# A nanobody against the phage anti-repressor AntB

The target was the phage anti-repressor protein AntB, from Gammaproteobacteria, possibly just one domain of it: MDILDREAEKSAIPPQPHIQPQFTAEDIILLCYVQLWMEKAQQLSKQLYPVMRELNSDYYGKLFDLAYETRHITNRTRDTLLREAAKLDPANYTVHRARSMLAQLRARQFEF

The starting nanobody, numbered sequentially along its chain, was: EVQLVESGGGLVRAGGSLRLSCAASLRTSPFTIIIMGWFRQDPGKEREFVAAIFWQDGKTSYPDSVKGRFTISKDNARNAVYLQMNNLKPEDTAVYYCAVIVVDFLRGAVYRYWGQGTQVTVSS

A model of the two together, with the target as the first chain:
């Protein structure tokens, strides 16, 4: 419920437009799934990059970057997405079905 | 588990050739092969990388010491790799080990398995 629209209806002034983007519960859950899989890819890259160095593979730098250099981004997005997911109604069908994924993301211990 | 069966080692004169073979024994394993290759080792020293082939795209890698003389190839159907070694030198004498790198996508784990090794001896 948008309380700003209700307050504008009580006054003679037309409602102000909403400028903030709005995400549905489904949008937030989708982004949490993306976050989880990015962190799994980082964990796998952490296991693989030393092999690439041993084999003189050009993939060494790419996997090192995926494993470590992208962490500052995913740490920030994880915190943001978990905060937004905590605001969602747990009885919502999409949120309820995602509870195992959200638990993995909160624990920061990923299994495939 | 993955088990590796190596063959093809032996004694050869300098300038000669050998072909090594290695087959990965697939059981009811959830593993996906991502790389197979060869390493070699003198007694008391660390294993040295010799050749690798990436399973998906067939890309190969070699150190400068063997580039142009050694060729790795694969047989997808047999889960096997071959190392053709040409223009062999006494410094190529070593125990050669097959290696495989696999991923268990169910558990998100990477494993490496080694063969038992096969002796290559290059006489002057």
């Amino acid at each position: 419920m948008d309380i700003l629209d209700r307050e504008a209806e009580k006054s003679a002034i037309p409602p102000q437009p909403h400028i903030q983007p709005q995400f549905t519960a489904e949008d937030i859950i989708l982004l949490c799934y993306v976050q989880l899989w990015m962190e799994k890819a980082q964990q796998l890259s952490k296991q693989l990059y030393p092999v690439m160095r041993e084999l003189n593979s050009d993939y060494y730098g790419k996997l090192f970057d995926l494993a470590y250099e992208t962490r500052h981004i995913t740490n920030r997005t994880r915190d943001t997405l978990l905060r937004e997911a905590a605001k969602l109604d747990p009885a919502n069908y999409t949120v309820h079905r995602a509870r195992s994924m959200l638990a993995q993301l909160r624990a920061r211990q990923f299994e495939f | 588990e993955v088990q590796l069966v190596e063959s093809g080692g032996g004694l050869v004169r300098a300038g000669g050739s050998l072909r090594l073979s290695c087959a990965a024994s697939l059981r009811t394993s959830p593993f996906t092969i991502i790389i197979m290759g060869w390493f070699r080792q003198d007694p008391g020293k660390e294993r040295e990388f010799v050749a690798a082939i990436f399973w998906q795209d067939g890309k190969t890698s070699y150190p400068d010491s063997v580039k142009g003389r050694f060729t790795i190839s694969k047989d997808n159907a047999r889960n096997a790799v071959y190392l053709q070694m040409n223009n062999l030198k006494p410094e190529d004498t070593a125990v050669y080990y097959c290696a495989v790198i696999v991923v268990d996508f169910l558990r998100g784990a990477v494993y490496r398995y080694w063969g038992q090794g096969t002796q290559v001896t290059v006489s002057s």

Every structure and binding effect described here was computed by a model, and none was measured in an experiment.

## Contacts around the target's L44 and L55

Step 1 combined S61L, A109S and R112K. In the binder's CDR2, S61 had hydrogen-bonded to the backbone of target L55. In CDR3, A109 had grazed target Q47, and R112 had formed a salt bridge with target E54. The variant was far inferior to the starting design by the score, and the model could not place it reliably. Leucine has no hydroxyl for that hydrogen bond, and lysine keeps arginine's charge with less reach, so either might have contributed.

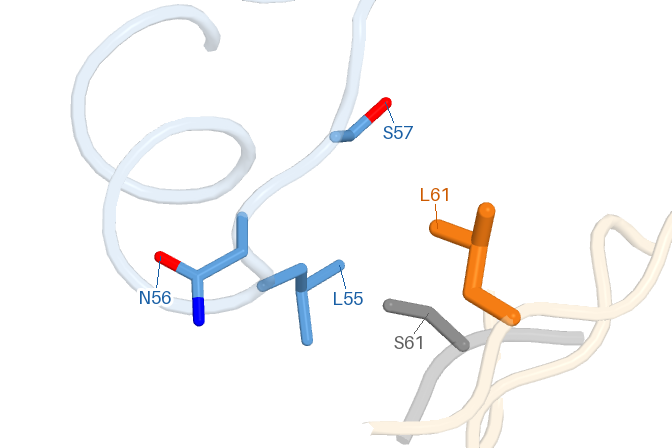
S61L near target L55, N56 and S57, with the old side chain gray, the new one orange and target residues blue. These views use one predicted model apiece and draw its polar contacts as dashes; the description keeps to bonds found in a majority of the models.

Step 2 brought I34T, F105S and L106F. I34, in CDR1, had rested against target L48. In CDR3, F105 had brushed target L44 and F112, and L106 had brushed only the latter. This set was predicted to be severely damaging, with no dependable binding geometry. Threonine and serine may have removed too much nonpolar surface opposite the target's leucines.

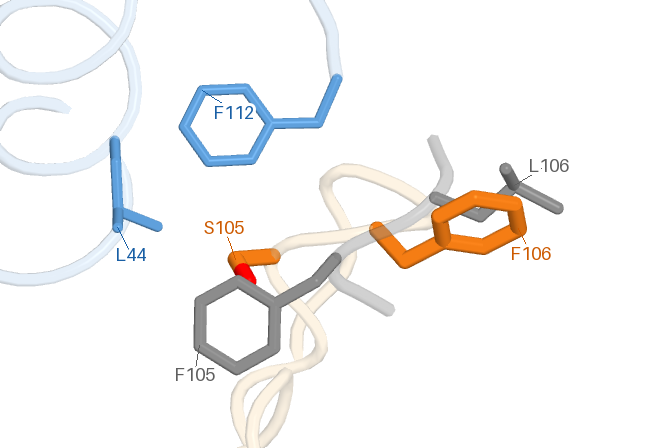
F105S and L106F with target L44 and F112.

Step 3 tried V103R, A109S and V110I, all in CDR3. V103 had leaned on target L44, and A109 had skimmed Q47. Binder V110 had nestled against target Q47 and L48 while its backbone hydrogen-bonded to Q47. In silico, the variant badly underperformed the incumbent, which was still the starting design. Its position was uncertain, but a long, charged arginine facing a leucine was a plausible cause.

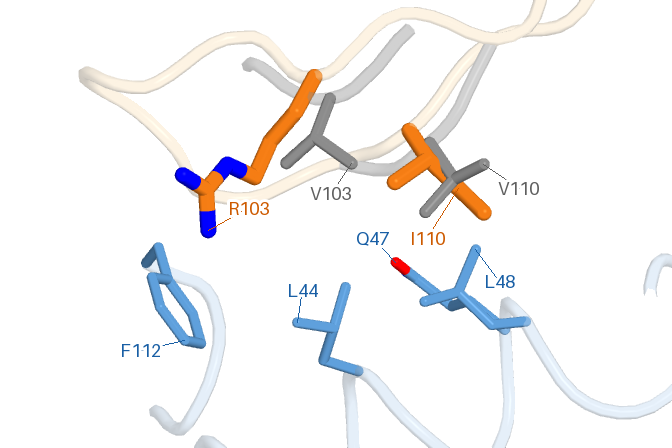
V110I and V103R with target L44, Q47, L48 and F112.

In step 4 came I35P, D57N and R107G. The binder's I35 had lain against target L55, while D57 had only light contact with Y59, and R107 with F112. By the score, the result was far inferior, and no convincing complex emerged. Proline lacks a backbone NH and restricts the chain, so it may have distorted the end of CDR1.

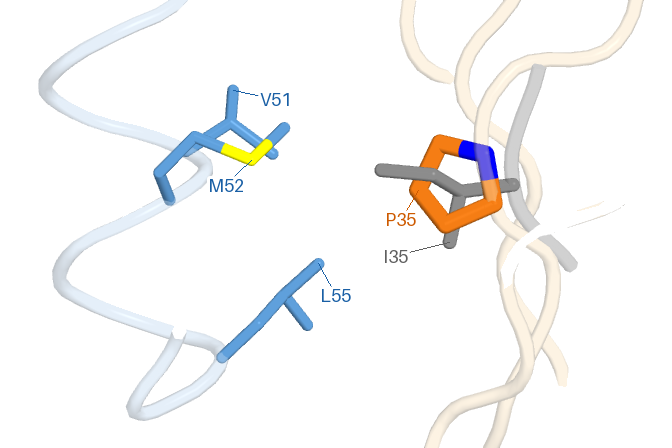
I35P beside target V51, M52 and L55.

Step 5 paired F54S with S61V in CDR2. The binder's F54 ring had covered target M52, S57 and Y59, and S61 had made its hydrogen bond to the L55 backbone. The prediction was heavily damaging, and the nanobody found no settled placement. Giving up both a broad aromatic surface and a hydroxyl probably left CDR2 with little grip.

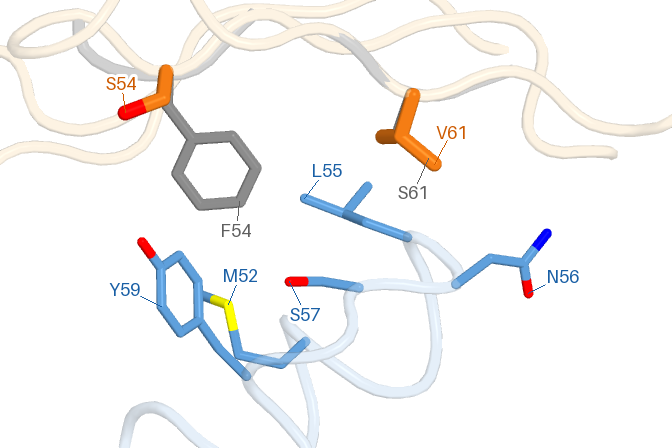
F54S and S61V, laid onto the earlier design's pose, with target M52, L55, N56, S57 and Y59.

## The CDR3 loop and its surroundings

Step 6 introduced D57V, R107D and G108H. The binder's D57 and R107 had been marginal contacts for target Y59 and F112, respectively, and the G108 backbone had hydrogen-bonded to target Q47. This variant underperformed by a wide margin in silico and yielded no trustworthy pose. Histidine's bulky, polar ring may have fitted poorly where glycine had been, though the other substitutions could have shared the blame.

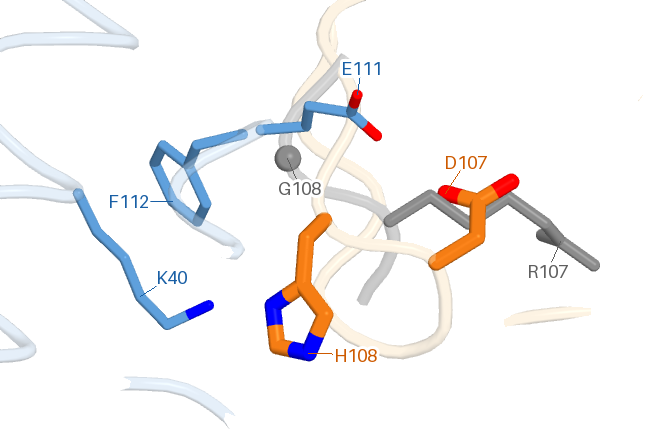
G108H and R107D with target K40, E111 and F112.

Step 7 made I101N and F105Y. Binder I101 had sat against target V51, and F105 had been at the fringe of target L44 and F112. The pair was far inferior by the score, without a credible docked arrangement. Asparagine seemed the likelier culprit, since an amide facing valine would find no side-chain partner for its hydrogen bonds.

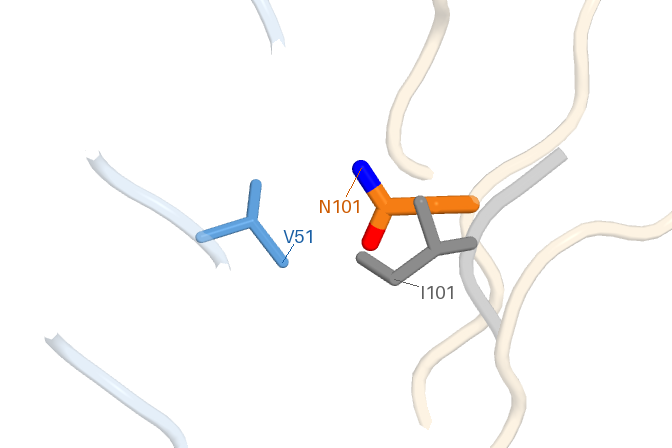
I101N opposite target V51.

Step 8 joined D104S with G108V. Binder D104 had made no consistent contact, and G108 had offered its backbone to target Q47. The variant outperformed the starting design in silico and became the incumbent. V108 kept the Q47 hydrogen bond, added a backbone bond to Q43, and settled among target K40, Q43, L44 and F110. Binder F105 also closed onto L44, while S104 stayed off the target. Valine plausibly filled space that glycine had left empty, although the two substitutions were never tested apart.

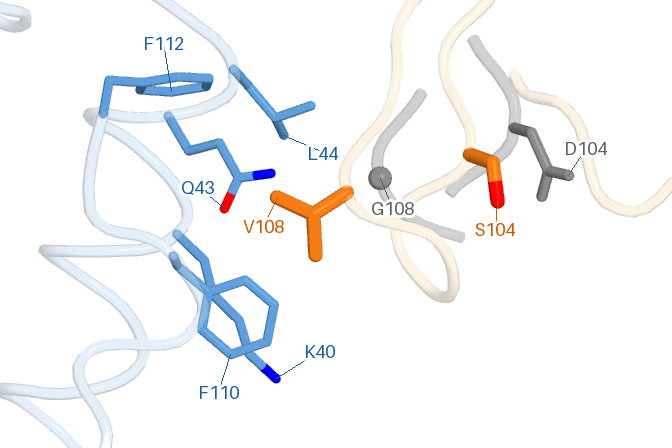
G108V and D104S with target K40, Q43, L44, F110 and F112.

Step 9, built on that design, tested V108H and V110L. Binder V108 had occupied the site around target L44, and binder V110 had engaged Q47 and L48. Both had bonded to Q47 through their backbones. Together, the substitutions were predicted to be highly damaging, leaving the binding mode unresolved. Larger side chains may have pushed this stretch of backbone away from Q47.

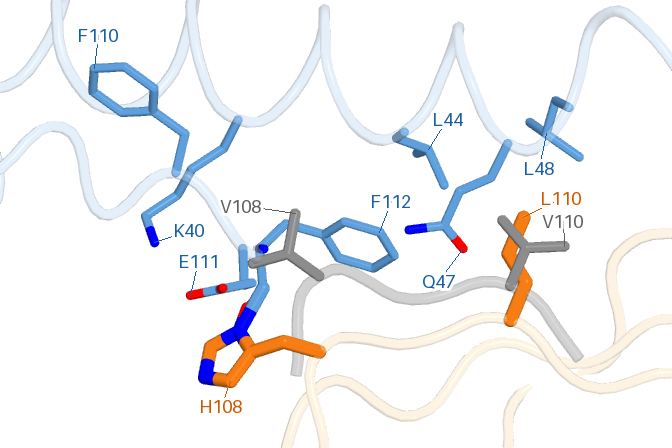
V108H and V110L with target K40, L44, Q47, L48, F110, E111 and F112.

Step 10 carried V103T, V108L and R112L. The binder's two valines had both touched target L44, and its R112 had paired with target E54. Against the incumbent, the variant was far inferior by the score, and it could not be positioned with confidence. Leucine at 112 could not form a salt bridge, and leucine at 108 may have been the wrong shape for the site.

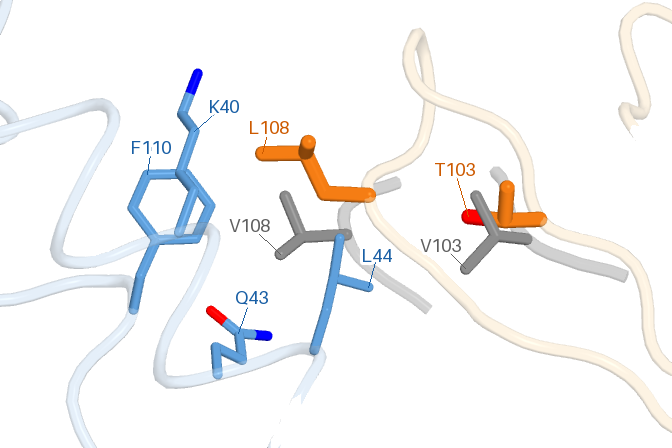
V108L and V103T, laid onto the earlier design's pose, with target K40, Q43, L44 and F110.

For step 11, the substitutions were F54N and V108K. Binder F54 had spanned target M52, S57 and Y59, and V108 had met K40, Q43, L44 and F110. The design underperformed drastically in silico, with no reliable complex. Both nonpolar contacts had been exchanged for polar groups, and the new lysine might also have been repelled by target K40.

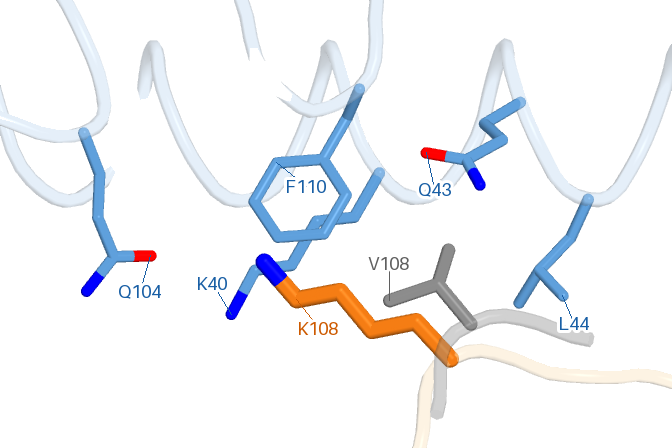
V108K, laid onto the earlier design's pose, with target K40, Q43, L44, Q104 and F110.

Step 12 put V103D alongside V108I, replacing both binder valines that had pressed on target L44. A strongly damaging effect was predicted, and the pose remained uncertain. Burying aspartate against leucine would be costly, which could have sufficed, so the step said little about isoleucine at 108.

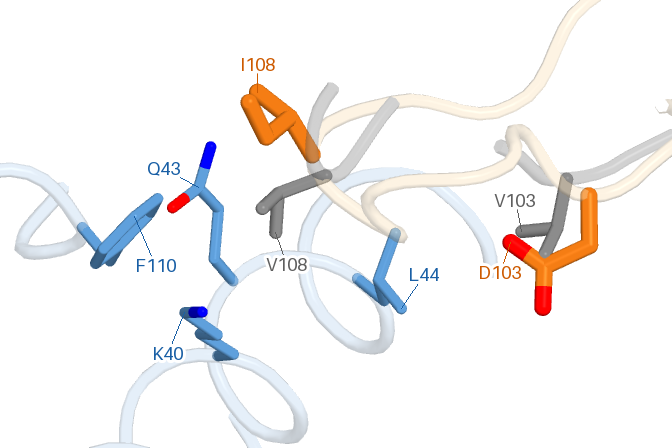
V108I and V103D, laid onto the earlier design's pose, with target K40, Q43, L44 and F110.

Step 13 combined S29G in CDR1 with L106S and R107E in CDR3. In the incumbent, none of these residues had a lasting contact with the target. The variant was superior by the score and became the new incumbent, retaining D104S and G108V. The new residues stayed off the target too, so contacts did not explain the gain. A change in loop shape or overall charge was conceivable.

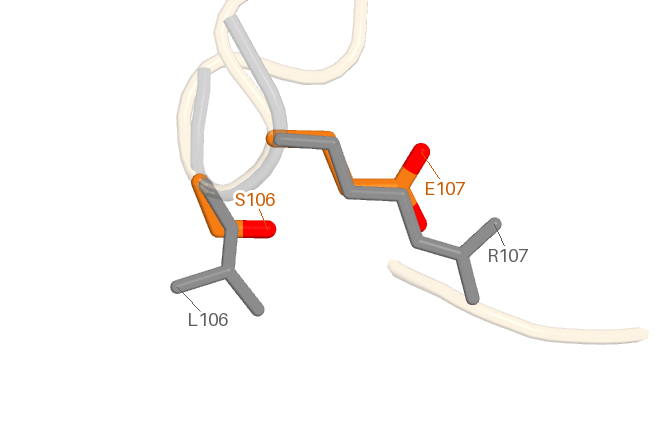
R107E and L106S, with no target residue close enough to be drawn.

## CDR2 and the stem of CDR3

Step 14 applied D57S and I101V to that design. Binder D57 by then hydrogen-bonded to target Y59, and I101 still lay against V51. The variant underperformed in silico and was set aside. S57 lost the hydrogen bond, V101 only skimmed target L48 and V51, and binder I35 lost its contact with M52. Both replacements were shorter and probably fell short of their partners.

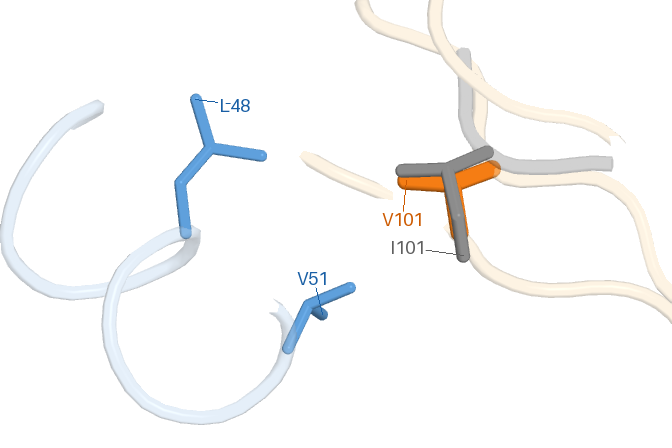
I101V with target L48 and V51.

Step 15 tried F54Y and A109I. Binder F54 had covered target M52, S57 and Y59, while A109 had brushed L44 and Q47. The pair was predicted to be tolerated, roughly level with the incumbent, which stayed. Y54 kept the packing with M52 and Y59 and hydrogen-bonded to target S57. I109 remained peripheral, and the binder's framework F39 lost contact with E54. Keeping the aromatic ring apparently preserved what mattered, while the added bond brought no net gain.

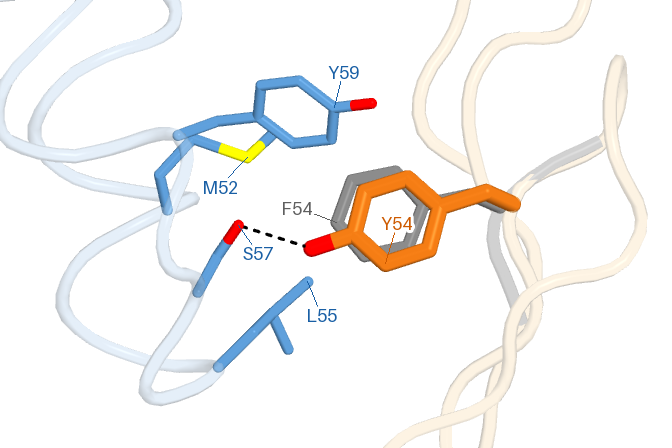
F54Y with target M52, L55, S57 and Y59.

Step 16 consisted of A52T, S61G and F105D. Binder A52 had fitted against target L55, S61 had bonded to that leucine's backbone, and F105 had rested on L44. The score placed this variant far below the incumbent, and no firm pose was found. Threonine may have crowded L55, glycine removed the hydroxyl, and aspartate brought charge to a nonpolar contact. Any of these could have mattered.

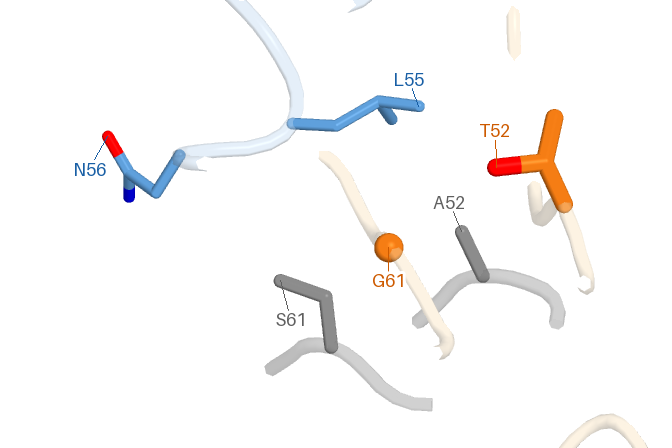
A52T and S61G with target L55 and N56.

Step 17 paired V102I with V103T. Binder V102 had made no regular contact, whereas V103 had packed against target L44. The outcome was inferior by the score. I102 stayed out of the interface, and T103 left L44 and only grazed L48, although binder F105 gained a contact with K40. Threonine is nearly valine's shape, so its polarity was the likely problem.

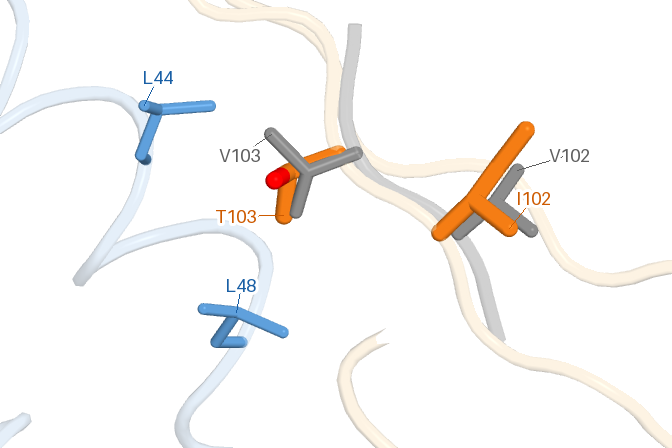
V103T and V102I with target L44 and L48.

Step 18 brought S61N, I101Y and V103F, replacing the binder's partners for the target's L55 backbone, V51 and L44, respectively. In silico, the variant fell far short of the incumbent. N61 bonded to the backbone of target N56 instead, Y101 touched V51 and hydrogen-bonded to E54, and F103 still met L44. Binder F39 and F49 gained contacts with L55 and N56, respectively, while I35 lost M52. The larger side chains may have shifted the nanobody into a poorer fit despite these new contacts.

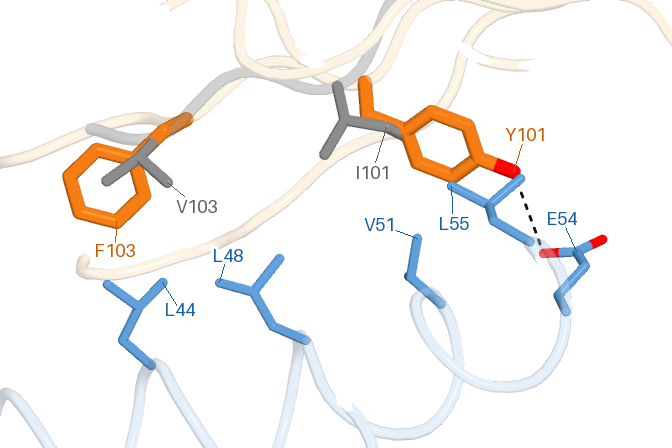
I101Y and V103F with target L44, L48, V51, E54 and L55.

## What the target wants

The best design came from step 13 and carried S29G, D104S, L106S, R107E and G108V. It was far superior to the start by the score, with a moderately confident predicted interface: EVQLVESGGGLVRAGGSLRLSCAASLRTGPFTIIIMGWFRQDPGKEREFVAAIFWQDGKTSYPDSVKGRFTISKDNARNAVYLQMNNLKPEDTAVYYCAVIVVSFSEVAVYRYWGQGTQVTVSS

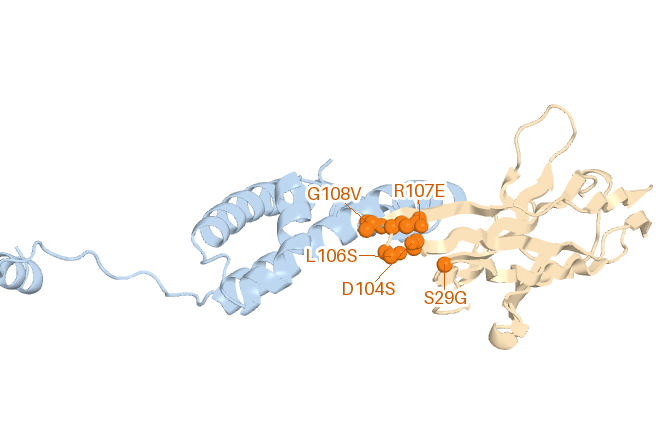
The final complex, with the target pale blue, the binder pale orange and side chains that differ from the start as orange spheres.

The predictions favored a close, nonpolar fit along the target's helical surface. Binder V103 and F105 covered target L44, and V108 filled the site bounded by K40, Q43, L44 and F110. Binder V110 met L48, and I101 met V51. The binder's I35, F49 and A52 gathered around target L55, while an aromatic ring at binder position 54, phenylalanine or tyrosine, covered M52 and Y59.

The favored polar contacts joined the backbones of binder 108 and 110 to target Q47, the binder's S61 hydroxyl to the L55 backbone, and D57 to Y59. Binder R112 supplied the salt bridge to target E54, which framework F39 also touched. Away from the contacts, binder positions 29, 104, 106 and 107 accepted glycine or polar residues.

The predictions argued against polar or charged side chains at binder positions 101 and 103, losing the ring at 54, replacing S61, and going larger than valine at 108 or 110. Because every step changed several residues together, these preferences remained inferences from combinations.